The starting design was a 68-residue minibinder with three helices, set against a DUF4279 domain-containing protein from Dactylosporangium.

Target sequence: MAPLTDDDDEPLPLCVQGGHLRLEPAVDGDQDFDPAEVTRLIGLEPTWTRHRLDDGVPPYTASGWWIDLPRRAEFNTEVLVREILDIIEPHASGLAQARRRFGLSAGIYICVEVYQMLGSPRLQLPATTLRRLAALDVWLDCEQDLFY

Starting sequence: RLKYTKEEVTRVQAAAFEQRLEDGKATGKALEVIKEMTEFTLKHFKDPELISMILSEYAKITKEVLSQ

The predicted pose of the binder on its target:
């Protein structure tokens, strides 16, 4: 018999979402920048970085700089977008400086995993959130994966 | 390995219900949405406490959305 914590059999929530902010070279074919310098200029510790010359990095793989959000039970995608904006907005000047120094694009990526056939969350961002993205010159990409 | 709390599951289920109910209200199908979501919930979840939490949210949202 299972112990008192036998919730392992309960189904997943209807959906789970996660995401990240990432910086990457803006020009196709550019593959390198120094992630440590990006951290210094922004003044914000990333979740992880990749320098293309690090051990184990495949050939032609670009350097990168990421802030990950943990996956969570969440139906409203804007909540994740706003969390990332809240993290990076105080560092907007350093972000702009790092982007100019290294020729980087900055973007928010959201992944939605949907586990019930009851309709996917709508991606519906209010104008105030859209203005925050535009002011930071940050793209948004949202992917929905269906597992039903 | 990761578990979600009953509160987290309920919140997501309630948000999904609200989205569908708003659409159903706009298309004259609100009662169909309520029936379908209730039936799905009773079939899909096993824990009586979780089911009760979810259905309680559906009732609350129904009142809010359909009362204008």
């Amino acid at each position: 018999m299972a112990p008192l914590t036998d919730d392992d059999d309960e189904p997943l929530p209807l959906c789970v979402q996660g995401g990240h902010l990432r910086l990457e070279p803006a020009v196709d074919g550019d593959q390198d920048f120094d992630p440590a310098e990006v951290t210094r200029l922004i003044g914000l510790e990333p979740t992880w970085t990749r320098h293309r010359l690090d051990d184990g990095v495949p050939p032609y793989t670009a350097s990168g700089w990421w802030i990950d959000l943990p996956r969570r039970a969440e139906f409203n995608t804007e909540v994740l977008v706003r969390e990332i904006l809240d993290i990076i907005e105080p560092h907007a000047s350093g972000l702009a400086q790092a982007r100019r120094r290294f020729g980087l694009s900055a973007g928010i990526y959201i992944c939605v995993e949907v586990y019930q056939m009851l309709g996917s969350p709508r991606l519906q961002l209010p104008a105030t959130t859209l203005r925050r993205l535009a002011a930071l010159d940050v793209w948004l990409d949202c992917e929905q994966d269906l597992f039903y | 390995r990761l578990k979600y709390t009953k509160e987290e599951v309920t919140r997501v289920q309630a948000a999904a219900f609200e989205q569908r109910l708003e659409d159903g209200k706009a298309t004259g199908k609100a009662l169909e949405v309520i029936k379908e979501m209730t039936e799905f919930t009773l079939k899909h979840f096993k824990d009586p406490e979780l089911i009760s939490m979810i259905l309680s949210e559906y009732a609350k949202i129904t009142k809010e959305v359909l009362s204008q």

All structures and outcomes here were computed, and none was checked by experiment.

The binder's first helix laid V12 and A16 against target L14 and F75, while its Q19 hydrogen-bonded to the backbone of target S120 and R122, and its D23 formed a salt bridge with that arginine. From the second helix, M37 and F40 covered target L118. Binder Y4 and the loop around F45 met the target's N-terminal stretch. Each variant was compared with the parent sequence, meaning the best design up to that point.

## Variant 1

Q19I, F45Q and K46H together were predicted to destabilize the complex severely, and no reliable pose emerged. Isoleucine could not supply the side-chain hydrogen bonds of binder Q19, and glutamine removed the aromatic ring resting on target P11. Either loss may have mattered.

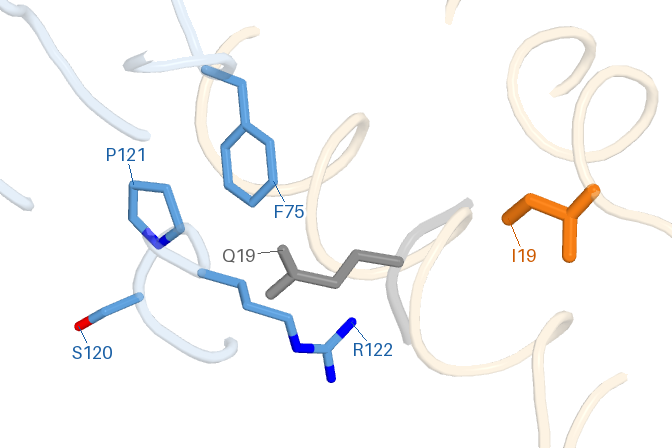
Q19I laid onto the parent's pose near target F75, S120 and R122, with the old side chain gray, the new one orange and target residues blue. Only one of the repeated predictions is pictured each time, with dashes for its possible hydrogen bonds; some don't hold up in repeat predictions, and the text doesn't count them.

## Variant 2

With E8P, A16V and F40W, predicted affinity fell sharply and the binder could not be placed with confidence. Proline may have disrupted the first helix, while the larger residues at binder positions 16 and 40 may have crowded target F75 and L118.

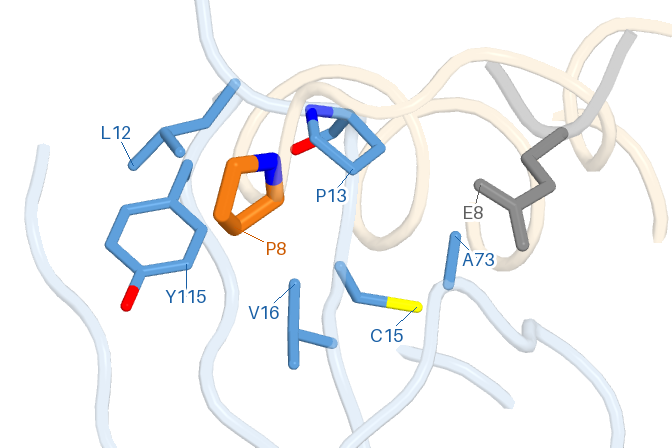
E8P laid onto the parent's pose near target P13, V16 and A73.

## Variant 3

V12N, Q13M and Q19S came out behind in the prediction. Binder N12 hydrogen-bonded to the backbone of target L14 and C15, but gave up much of valine's packing. M13 lost the hydrogen bond to target Q116, and S19 still bonded to target R122 but left F75. The new polar contacts apparently did not repay these losses.

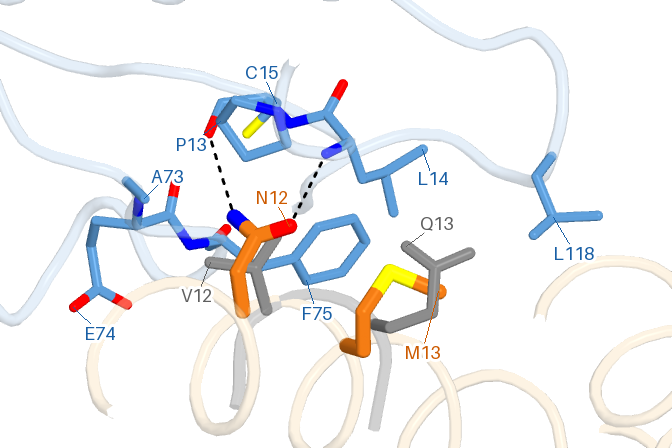
V12N and Q13M beside target P13, L14, C15 and F75.

## Variant 4

R11Y was predicted to strengthen binding. Arginine had made no lasting contact from this first-helix position, whereas tyrosine both packed against target E74 and hydrogen-bonded to it. A fairly rigid ring with a hydroxyl probably suited that loop better than a flexible charged chain. This variant became the parent sequence.

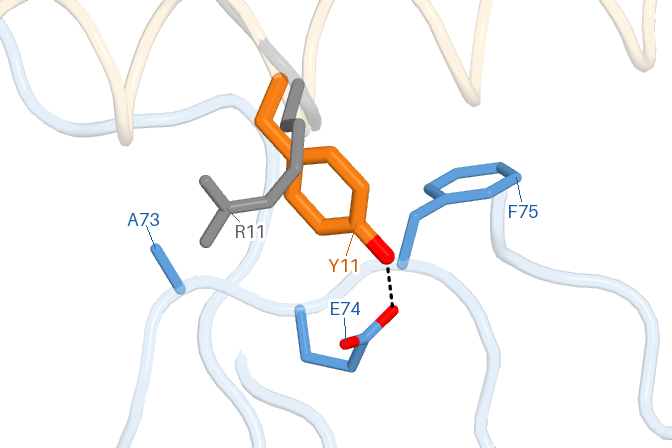
R11Y beside target A73, E74 and F75.

## Variant 5

A15I was predicted to weaken binding. Isoleucine touched target F75 just as alanine had, but binder Q19 lost its bonds to the backbone of target S120 and R122, and binder Q13 lost target Q116. The added bulk may have nudged the helix away from these partners.

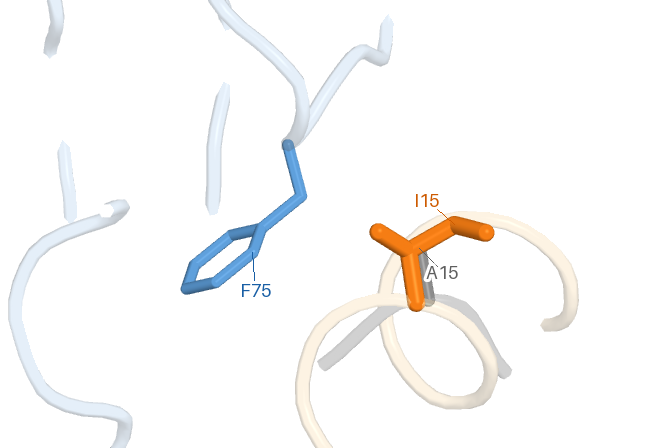
A15I next to target F75.

## Variant 6

Predicted affinity rose with Y4F, D23E and A26E, and all three were carried forward. The pose shifted: binder F4 left target L12 and P13 for P3 and L14, while keeping V16 and A73. The backbones of binder L2 and F4 now hydrogen-bonded to target L4. Binder E23 retained the salt bridge to target R122, and E26 made no steady contact. The rearranged N-terminal loop was a plausible source of the gain, though no mutation was tested alone.

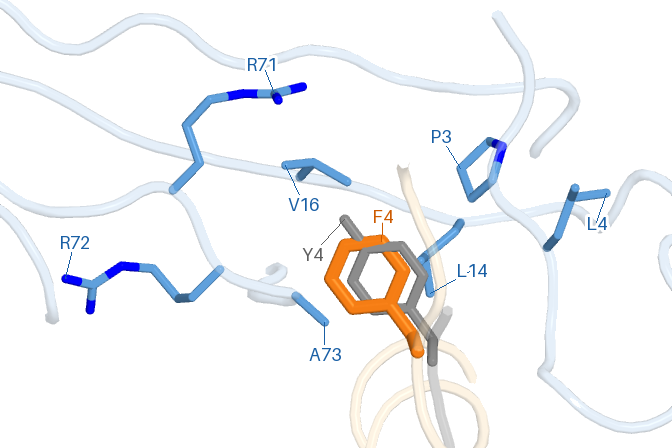
Y4F among target P3, L4, L14, V16 and A73.

## Variant 7

L2Y, Q19K and E23M were predicted to be very harmful, leaving no dependable pose. Methionine removed the binder's acidic partner for target R122, and lysine put a positive charge beside that arginine, a likely source of repulsion. The role of binder Y2 was unclear.

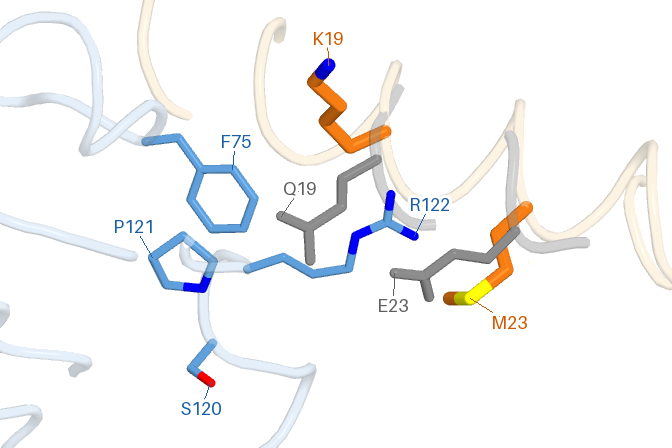
Q19K and E23M beside target F75, S120 and R122.

## Variant 8

K3N alone was predicted to weaken binding greatly. Lysine had rested against target D6, while asparagine only grazed target P3. Binder L2 lost its backbone bond to target L4, and binder K46 lost its salt bridge to target E10. Removing a positive charge may have loosened the hold on this acidic stretch.

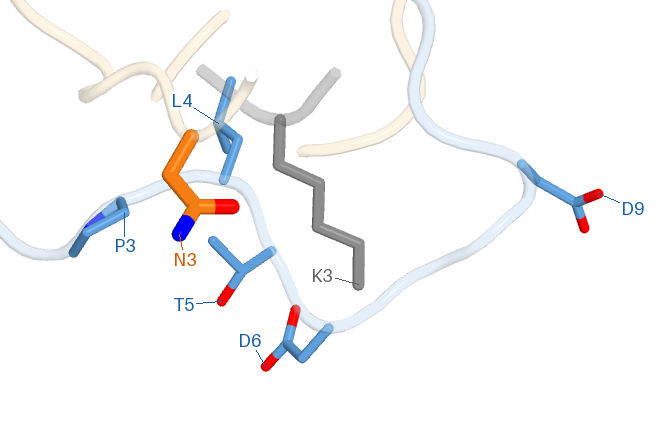
K3N near target P3, T5, D6 and D9.

## Variant 9

The combination of E8Q, V9I and R20W came out far behind in the prediction. Binder W20 spread over target L14, F75 and M117 to G119, but lacked arginine's bond to the L118 backbone. Binder I9 moved from target L14 to P13, and Q8 remained marginal. The pose shifted and the backbone pairing with target L4 disappeared, so the broader packing may have come at the expense of alignment.

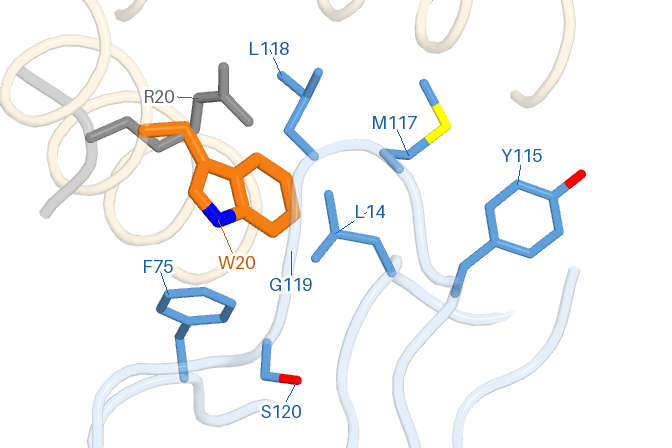
R20W among target L14, F75, M117 and L118.

## Variant 10

R1W, V12Y and E23D sent predicted affinity steeply down, with no trustworthy pose. Binder V12 had been enclosed by target L14, C15, A73, E74, F75 and M117, probably leaving too little room for tyrosine. Binder R1 had hardly touched the target, and aspartate at position 23 had formed a salt bridge in the starting design, which made V12Y the likeliest cause.

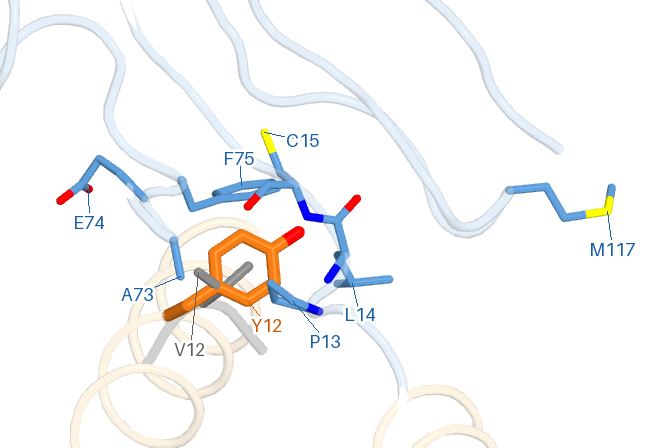
V12Y surrounded by target L14, C15, A73, F75 and M117.

## Variant 11

K3R, E23N and F40A were predicted to destabilize the complex substantially. Binder R3 gained a salt bridge to target E10, but neutral N23 lost the one to target R122. Binder A40 kept target L118 without reaching P13 or M117, and the pose shifted. Weaker anchoring on both helices may have outweighed the new charge pair.

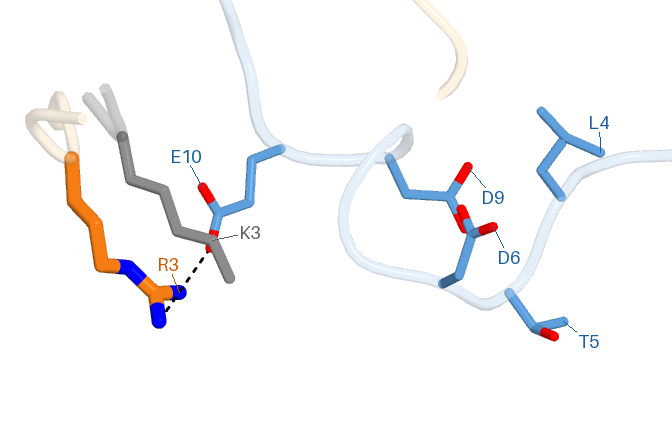
K3R near target D6, D9 and E10.

## Variant 12

For K46S, predicted affinity fell a long way. In the loop after the second helix, serine replaced the salt bridge to target E10 with hydrogen bonds. The pose shifted, and binder L2 and F4 both lost their backbone bonds to target L4. Lysine's charge or reach may have helped position the target's N-terminal stretch.

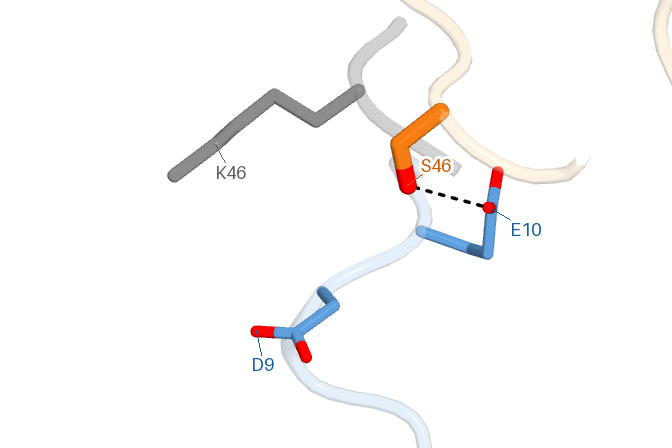
K46S beside target D9 and E10.

## Variant 13

L2D, A15G and K29E came out ahead in the prediction and gave the new parent sequence. Binder D2 lost the backbone bond to target L4, G15 only brushed target F75, and position 29 still had no steady partner. The contacts did not explain the gain. Less bulk at position 15 would fit the A15I result, but glycine was not tested alone.

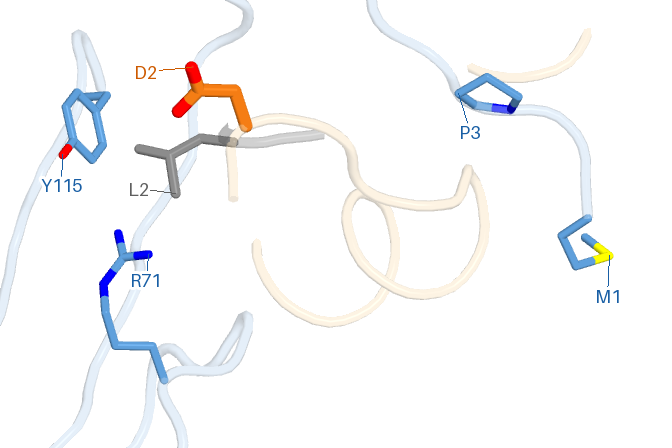
L2D near target M1, P3 and R71.

## Variant 14

V9A, Q13M and H44F were predicted to weaken binding considerably. Binder A9 moved from target L14 to P11, M13 traded a bond to the target P13 backbone for packing on L118, and F44 left target P13 for L12 and L14. In the shifted pose, binder V12 lost target L14 and F75, suggesting that the central hydrophobic contact had been disturbed.

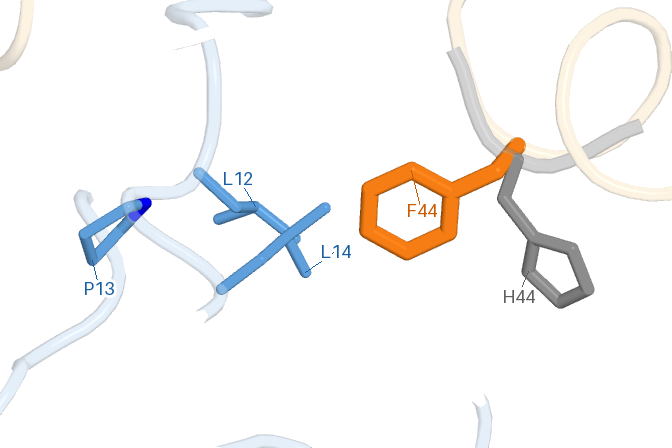
H44F beside target L12, P13 and L14.

## Variant 15

Together, K6D, Y11I and A16L were predicted to be strongly harmful. Binder I11 lost the hydrogen bond and most of the packing with target E74, while L16 reached beyond target F75 to L118 and G119. Position 6 made no steady contact either way. The pose shifted and binder F4 lost target L4 and L14, perhaps because leucine wedged the helix out of place.

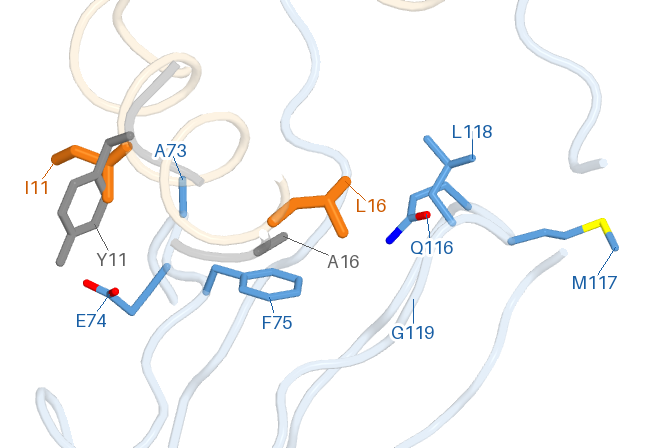
A16L and Y11I near target E74, F75, L118 and G119.

## Variant 16

F4M lowered predicted affinity by a wide margin. Methionine still touched target L14 and A73, but lost V16 and the backbone bond to L4, and binder V9 also parted from target L14. The flat, rigid ring had probably held the binder's N-terminal loop in a way that a flexible chain could not.

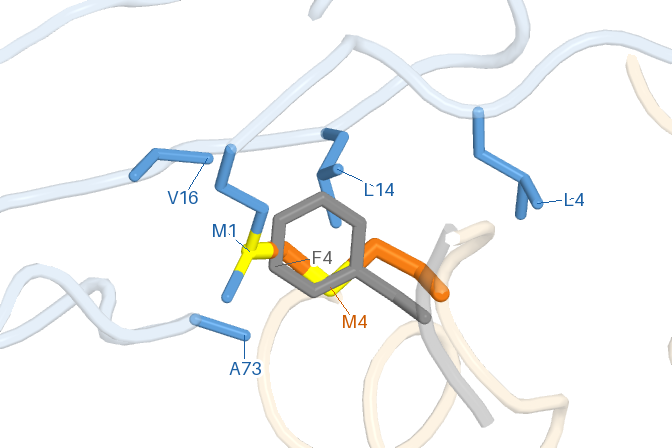
F4M among target L4, L14, V16 and A73.

## Variant 17

A16Y, Q19I and F45S finished far behind in the prediction, without a credible pose. Tyrosine probably crowded target F75, isoleucine again removed the amide that bonded to target S120 and R122, and serine took away the ring covering target L12 and P13. Their effects could not be separated.

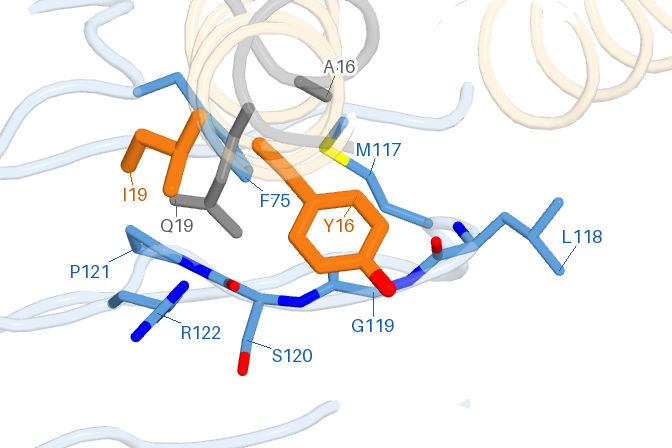
Q19I and A16Y laid onto the parent's pose near target F75, L118, S120 and R122.

## Variant 18

E23D, E36I and H44M were predicted to destabilize the complex markedly. Binder D23 kept the salt bridge to target R122, I36 made no steady contact, and M44 left target P13 and merely skimmed Q116. The pose shifted, separating binder F4 from target L4 and L14. Losing histidine's packing or shortening the acid could each have contributed.

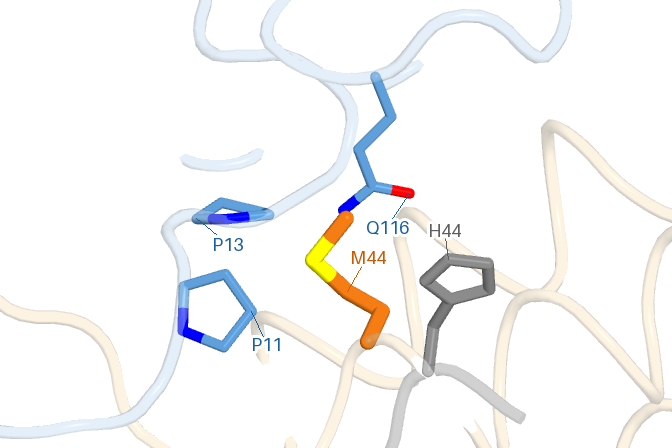
H44M near target P11, P13 and Q116.

## The resulting design

Variant 13 was the best overall, with a confidently modelled interface and predicted binding far stronger than at the start. It carried L2D, Y4F, R11Y, A15G, D23E, A26E and K29E.

Final sequence: RDKFTKEEVTYVQAGAFEQRLEEGKETGEALEVIKEMTEFTLKHFKDPELISMILSEYAKITKEVLSQ

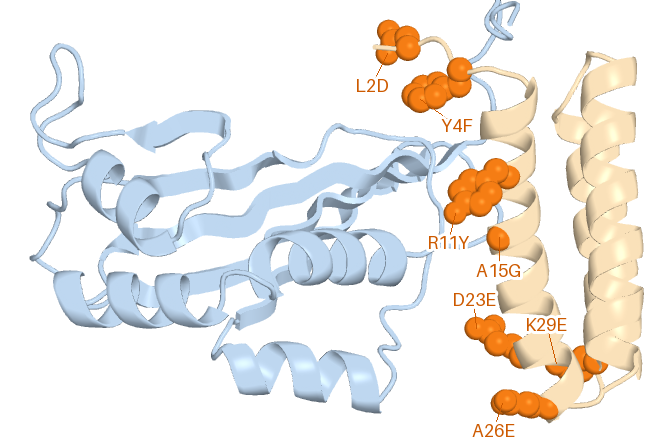
The final complex, with the target pale blue, the binder pale orange and side chains that differ from the start as orange spheres.

## What the target wants

The predictions favored a compact hydrophobic center on the first helix: valines at binder positions 9 and 12 against target L14, with V12 and a small A16 facing target F75. Binder position 15 did best when small. Aromatic residues flanked this center, with binder F4 on target L14, V16 and A73, and binder Y11 on target E74. Single mutations supported the choices at positions 4, 11 and 15; the evidence for 9, 12 and 16 came from combinations.

Around target S120 and R122, the predictions favored a hydrogen-bonding glutamine at binder position 19 and an acid at 23. Binder R20, M37 and F40 covered target L118, while binder H44 and F45 held target P13. Lysines at binder positions 3 and 46 were also worth keeping, since replacing either alone was predicted to be very harmful.

The changes to avoid were added bulk at binder positions 12, 15 and 16, loss of the ring at 4, and loss of the polar partners for target R122. Extra contacts seldom helped in the predictions when they came with a shift that pulled binder F4 away from target L4.